Side-chain changes in a minibinder against a DUF4402 domain-containing protein

The target was a DUF4402 domain-containing protein, or possibly one domain of it.

Target sequence: MRETFYKGAQGNLSLHVASVMLAGLGVGASVTLSEQLPIGTQITGVRVLNDALGADSEITIRLSDKDNSKTSLIEVDTVSSGSTVVPVKPVYIGDNGPSDLELLSSGAGAATGEVTVQLEYRFKGY

Its binding site combined loops and strands, and faced helices 2 and 4 of a 93-residue minibinder.

Starting binder sequence: AMDDYEAQAGQGNPVIVMIFKMLRKIRRVLRRIRRLIRERPGPNAGELMRRIARLFAAVMQVARDAAEGASVDELVEKIQDIAAEKASIQNQQ

Predicted structure:
Amino acid sequence: MRETFYKGAQGNLSLHVASVMLAGLGVGASVTLSEQLPIGTQITGVRVLNDALGADSEITIRLSDKDNSKTSLIEVDTVSSGSTVVPVKPVYIGDNGPSDLELLSSGAGAATGEVTVQLEYRFKGY
Amino acid sequence: AMDDYEAQAGQGNPVIVMIFKMLRKIRRVLRRIRRLIRERPGPNAGELMRRIARLFAAVMQVARDAAEGASVDELVEKIQDIAAEKASIQNQQ
Repeated sequence: MRETFYKGAQGNLSLHVASVMLAGLGVGASVTLSEQLPIGTQITGVRVLNDALGADSEITIRLSDKDNSKTSLIEVDTVSSGSTVVPVKPVYIGDNGPSDLELLSSGAGAATGEVTVQLEYRFKGY
Repeated sequence: AMDDYEAQAGQGNPVIVMIFKMLRKIRRVLRRIRRLIRERPGPNAGELMRRIARLFAAVMQVARDAAEGASVDELVEKIQDIAAEKASIQNQQ
């Protein structure tokens, strides 16, 4: 059963979904999950669904702006498969243009397997 | 020593902070592997311990390189090499 919240005219709470199959993503390497998340996006939650990605593996989901300034959204221990959900204080994309959504291999071991990221957000309008 | 290198490298830079987090995670795993070998030495224990000692030195060398202004790409490449050798040792343990 799906629950739907009524939303007024100011903007819908929405879900952005991005998936990737990692093929031995080395420690410190990253991949782009989504390019150019637009100005006006307000991120209010993050869910990560992961395979067991390998020994000592961890991942970080983050935003990267045009100047490569990084904002971490969630860090996940990925040795075991799992589903990790955090509510976040709102993260707003607007001060320095659009941002890319990135996945960083941030543990002590390479990452192999599937990761799905679900961003809960509002788009405040144009 | 690690804390000092991080301060010199620019601990206000989120990319540098993440590099040092990864270095510390690798060092923690190396300590665990070393302990396991000491508790249950196999026929290759001497060789594995020498390889681990070299990896501890390599971790500290990456930290020094960061403090000396090495590029992020260079630091990441070395971290990947260290992590690969660590994994090789774990498979033999």

The target's loops supplied G26, V27, D56 and S106 through A108, while its strands supplied G28, E58, K70 and L104, among others. All structures and binding outcomes here were computed, and none was measured experimentally. Each variant was made by mutating the best binder so far, the incumbent.

Variant 1. R28M replaced a helix 2 arginine that had no steady contact with the target. Predicted binding was far weaker, and the binder could not be placed reliably. The contacts did not explain this loss.

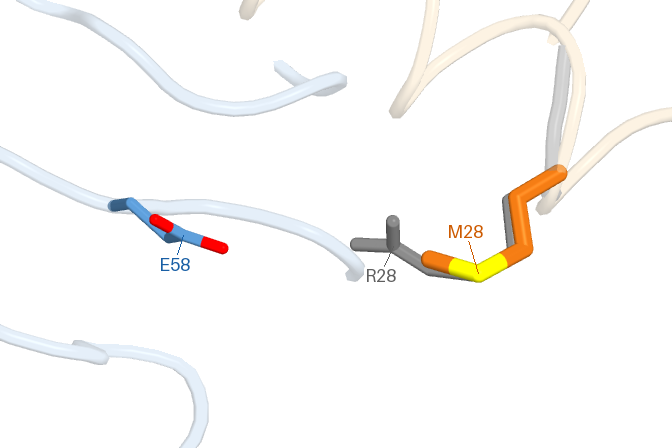
R28M, overlaid on the earlier pose near target E58, with the old side chain gray, the new one orange and the target blue. Each close-up shows one of several predicted models, with close polar atoms joined by dashes; some don't hold up in repeat predictions, and the text doesn't count them.

Variant 2. M18Y and K25I both changed helix 2. M18 had rested on target T60 and L104, while K25 touched target G107, formed a salt bridge with E58 and hydrogen-bonded to the S106 backbone. The pair ranked far worse, with no dependable binding geometry. Isoleucine cannot make lysine's polar bonds, though the tyrosine may also have contributed.

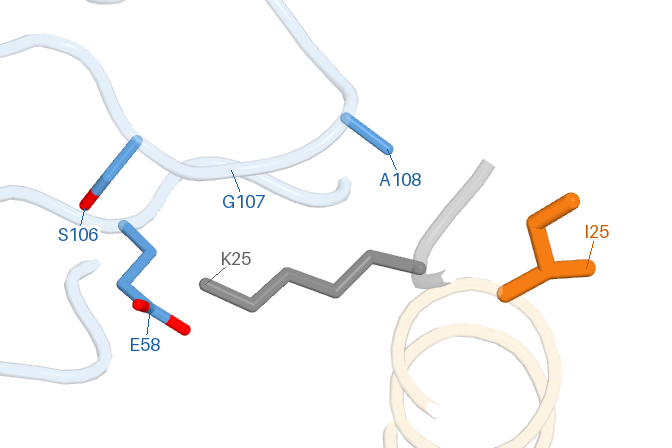
K25I with target E58, S106, G107 and A108.

Variant 3. R28T changed the same noncontacting arginine, and V76D replaced a helix 4 valine lying against target G28. The predicted loss was large, and the binder's placement became uncertain. Burying a carboxylate against glycine could be costly, but replacing R28 had already hurt on its own.

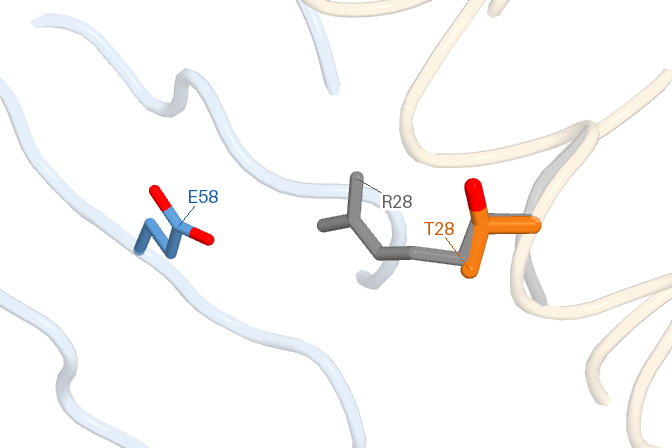
R28T, overlaid on the earlier pose near target E58.

Variant 4. M22Y altered a helix 2 methionine touching target V27, G28 and S106. K86H altered a helix 4 lysine that paired with target D56 and lay against A108, hydrogen-bonding to its backbone. The calculation strongly disfavored the combination and gave no reliable complex. Tyrosine may have crowded the loops, or the shorter, mostly neutral histidine may have failed to replace lysine.

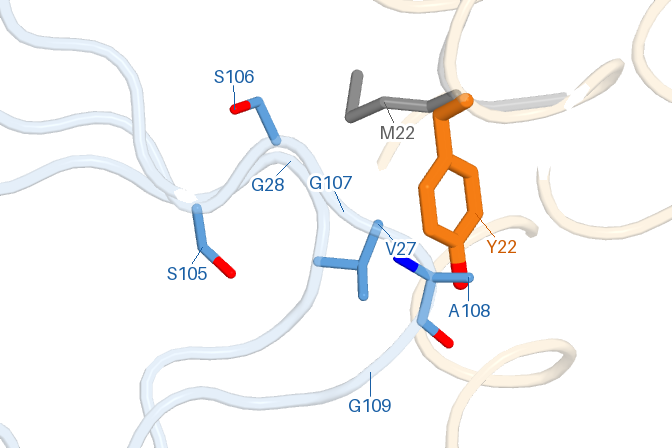
M22Y, overlaid on the earlier pose with target V27, G28 and S105 through G109.

Variant 5. M22I alone replaced that methionine beside target V27, G28 and S106. The predicted gain was large, and this became the incumbent. I22 kept target V27 and S106 but left G28, and binder A83 lost contact with target V27. A compact, less flexible hydrophobic side chain probably fitted between the loops better.

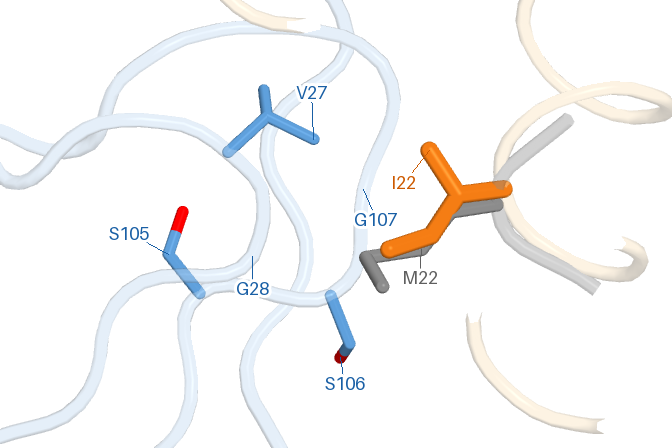
M22I with target V27, G28, S105, S106 and G107.

Variant 6. V76L enlarged the residue against target G28, while Q80N shortened a helix 4 glutamine that touched target G26 and V27 and hydrogen-bonded to the V27 backbone. Predicted affinity was higher, and both mutations were carried forward. Both positions kept their contacts, although binder I22 left target S106 and binder K86 lost its hydrogen bond to target A108. Leucine may have filled the space better, but the two effects were not separated.

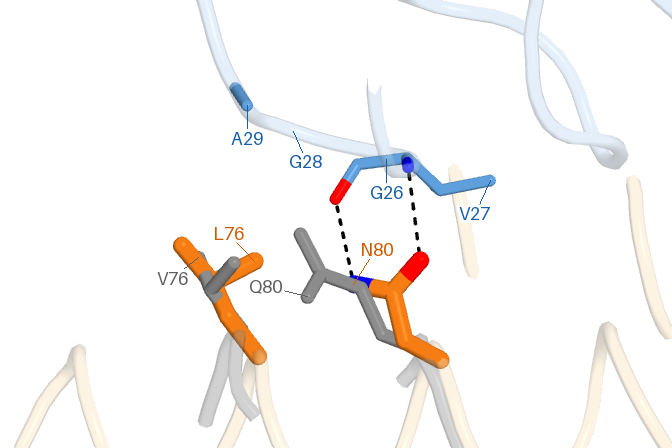
Q80N and V76L with target G26, V27, G28 and A29.

Variant 7. I22N put an amide where isoleucine met target V27, and R32K replaced a helix 2 arginine salt-bridged to target D56. This variant ranked far worse, with no trustworthy placement. Losing hydrophobic contact was one plausible cause; another was that lysine kept arginine's charge without its reach and shape.

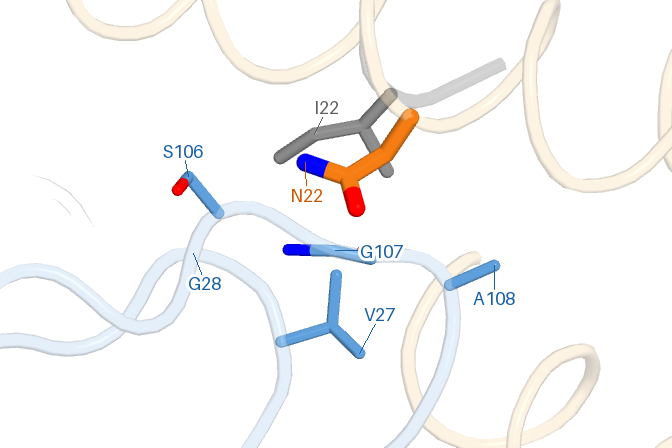
I22N, overlaid on the earlier pose with target V27, G28 and S106 through A108.

Variant 8. I26L and I79Q changed isoleucines resting on target A108 and V27, respectively. Predicted binding was weaker. Both replacements kept those partners, but binder N80 and K86 stopped nestling against target V27 and A108. Meanwhile, binder M18, I22 and K25 gained contact with target G28, S106 and G107, respectively. Altered branching, or a polar amide beside valine, may have shifted the fit.

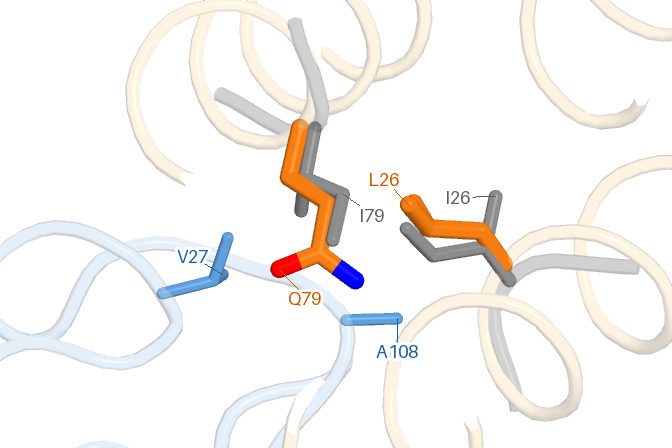
I26L and I79Q with target V27 and A108.

Variant 9. K86V replaced the lysine that bridged to target D56 and leaned on A108. Predicted affinity was far lower, and no convincing arrangement emerged. This single mutation suggested that the position needed lysine's positive charge, its length, or both.

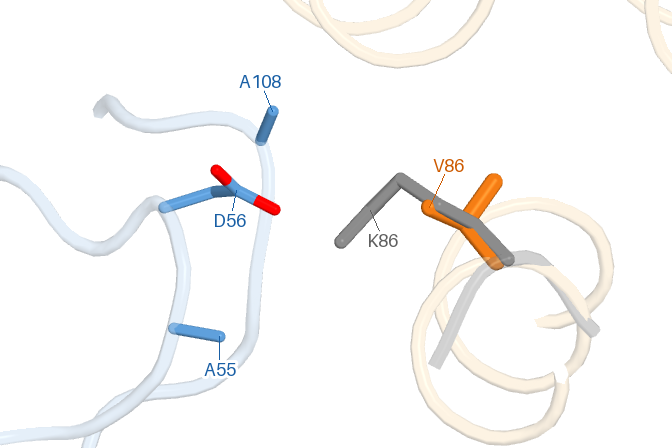
K86V, overlaid on the earlier pose with target A55, D56 and A108.

Variant 10. I79R changed the isoleucine against target V27, and K86L changed the lysine at target D56 and A108. The result was a large predicted loss, with the binding geometry unresolved. Leucine could not preserve the salt bridge, and arginine may have been poorly suited to a nonpolar neighbor.

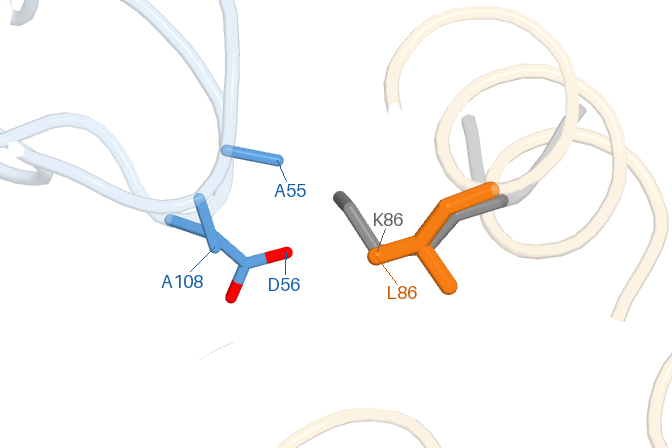
K86L, overlaid on the earlier pose with target A55, D56 and A108.

Variant 11. I26H exchanged the helix 2 isoleucine on target A108 for histidine. It ranked far worse, although H26 still touched A108. The contacts alone offered no explanation; perhaps a flat, polar ring matched alanine's methyl group poorly.

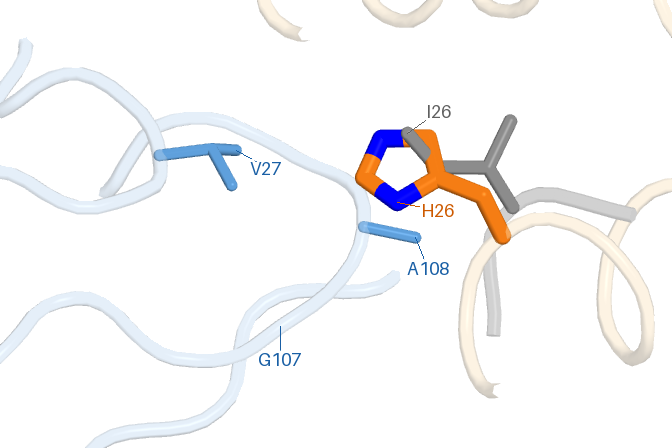
I26H with target V27, G107 and A108.

Variant 12. V29N replaced a helix 2 valine lying against target D56, while K86W replaced the lysine contacting target D56 and A108. The pair was strongly disfavored by the calculation, which left the complex poorly defined. Losing the salt bridge again seemed a likely cause, so the asparagine's own effect remained unknown.

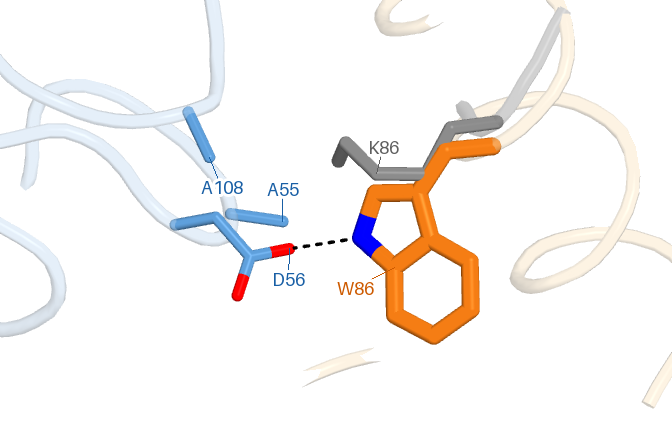
K86W with target A55, D56 and A108.

Variant 13. M18Y, now on its own, changed the methionine touching target L104. Predicted binding was much weaker. Y18 still reached L104, but its rigid ring may have fitted less comfortably than a flexible chain. The loss in variant 2 therefore could not safely be assigned to K25I.

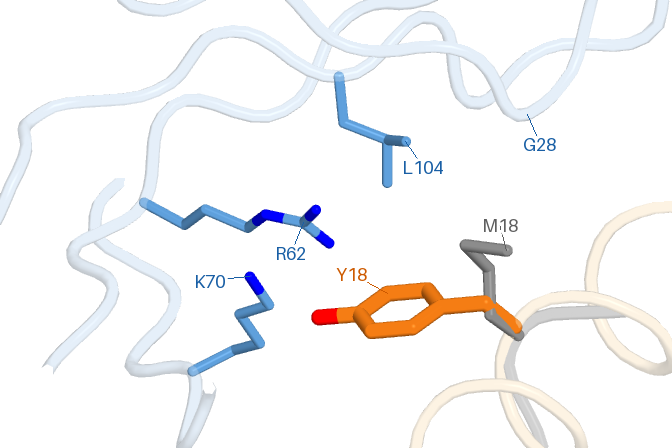
M18Y with target G28, R62, K70 and L104.

Variant 14. P43G changed a binder loop residue with no lasting target contact, and N80Q restored glutamine where asparagine met target G26 and V27. The ranking was about the same, and the incumbent stayed. G43 remained off the interface, while Q80 kept those contacts and the hydrogen bond to the V27 backbone. Either amide apparently served.

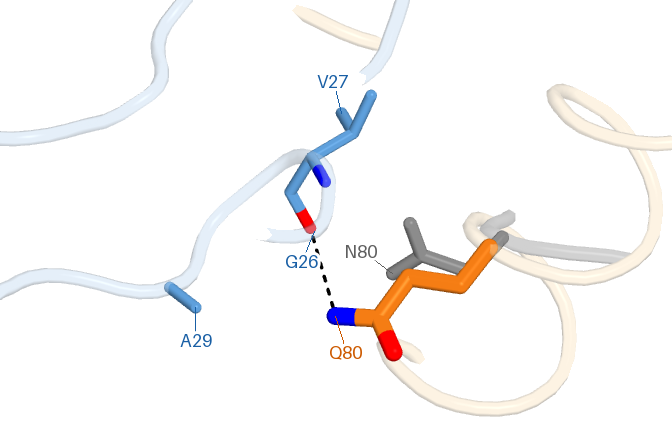
N80Q with target G26, V27 and A29.

Variant 15. D4N neutralized a helix 1 aspartate that made no regular contact with the target. Predicted affinity was essentially unchanged, and the mutation was not kept. N4 found no partner either, so this charge probably mattered little.

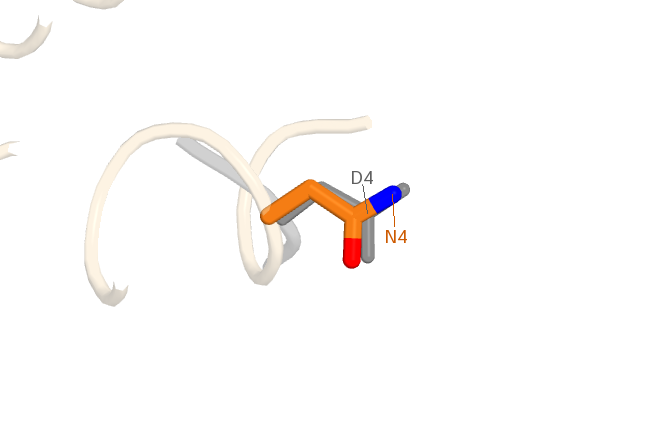
D4N, with no target residue close enough to draw.

Variant 16. N80H and Q90L replaced helix 4 amides that hydrogen-bonded to the target's V27 backbone and D56, respectively. Together they ranked far worse, and the binder's position was uncertain. A leucine side chain cannot hydrogen-bond, and histidine may have presented its donor at an unsuitable angle; either could have been responsible.

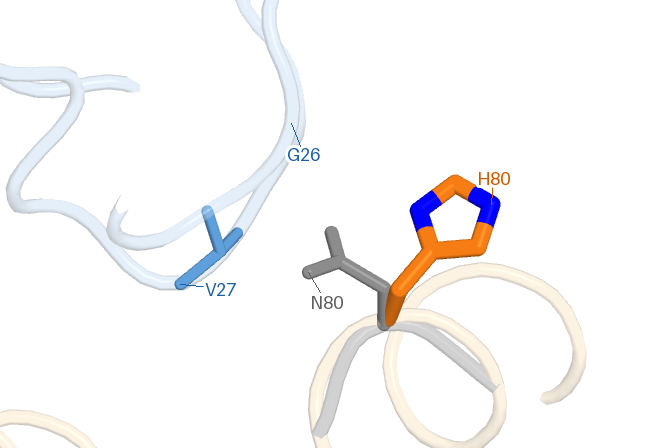
N80H, overlaid on the earlier pose with target G26 and V27.

Variant 17. V15D changed a helix 2 valine that had originally touched target K70 but had no steady partner in the incumbent. N80Q again lengthened the amide beside target G26 and V27. Predicted binding was stronger, and this became the incumbent. D15 only grazed target N68, Q80 kept its backbone hydrogen bond, and binder M18 and I22 gained contact with target G28 and S106, respectively. Variant 14 hinted that the aspartate mattered, perhaps through attraction to target K70, but no salt bridge appeared and V15D was never tried alone.

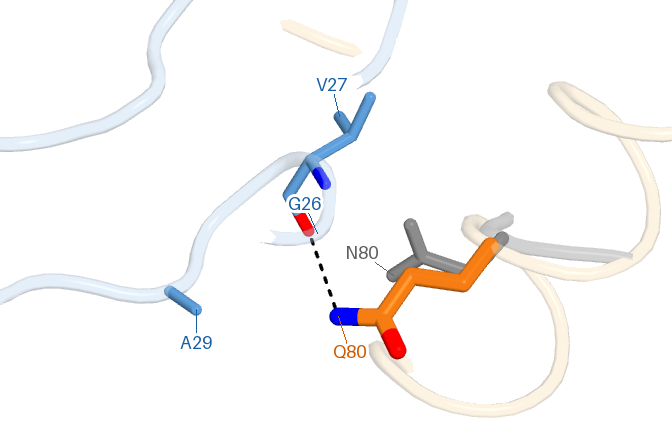
N80Q beside target G26, V27 and A29.

Variant 17 was the best design overall. It carried V15D, M22I and V76L, with position 80 back at glutamine, and it ranked far better than the start, with a confidently predicted interface.

Final binder sequence: AMDDYEAQAGQGNPDIVMIFKILRKIRRVLRRIRRLIRERPGPNAGELMRRIARLFAAVMQVARDAAEGASVDELLEKIQDIAAEKASIQNQQ

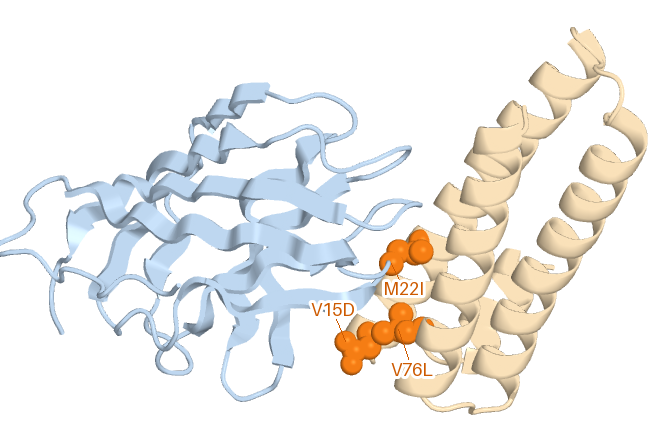
The final complex, with the target pale blue, the binder pale orange and side chains that differ from the start as orange spheres.

Overall, the predictions favored nonaromatic, hydrophobic binder side chains against the target's small and nonpolar residues: M18 on G28 and L104, I22 on V27 and S106, I26 on A108, L76 on G28, and I79 on V27. Isoleucine at position 22 gave the clearest individual gain.

Around that patch, the favored binder met target D56 with K86, R32, Q90 and V29, paired K25 with target E58, and offered an amide at position 80 to the target's V27 backbone. Among these, K86 had the most direct support, since the others changed only in pairs.

The calculations disfavored tyrosine at binder position 18, histidine at 26, and every variant that replaced K86 or R28, even though R28 lacked a steady partner. Less certainly, they argued against tyrosine at 22 and against polar or charged side chains at 22, 76 and 79.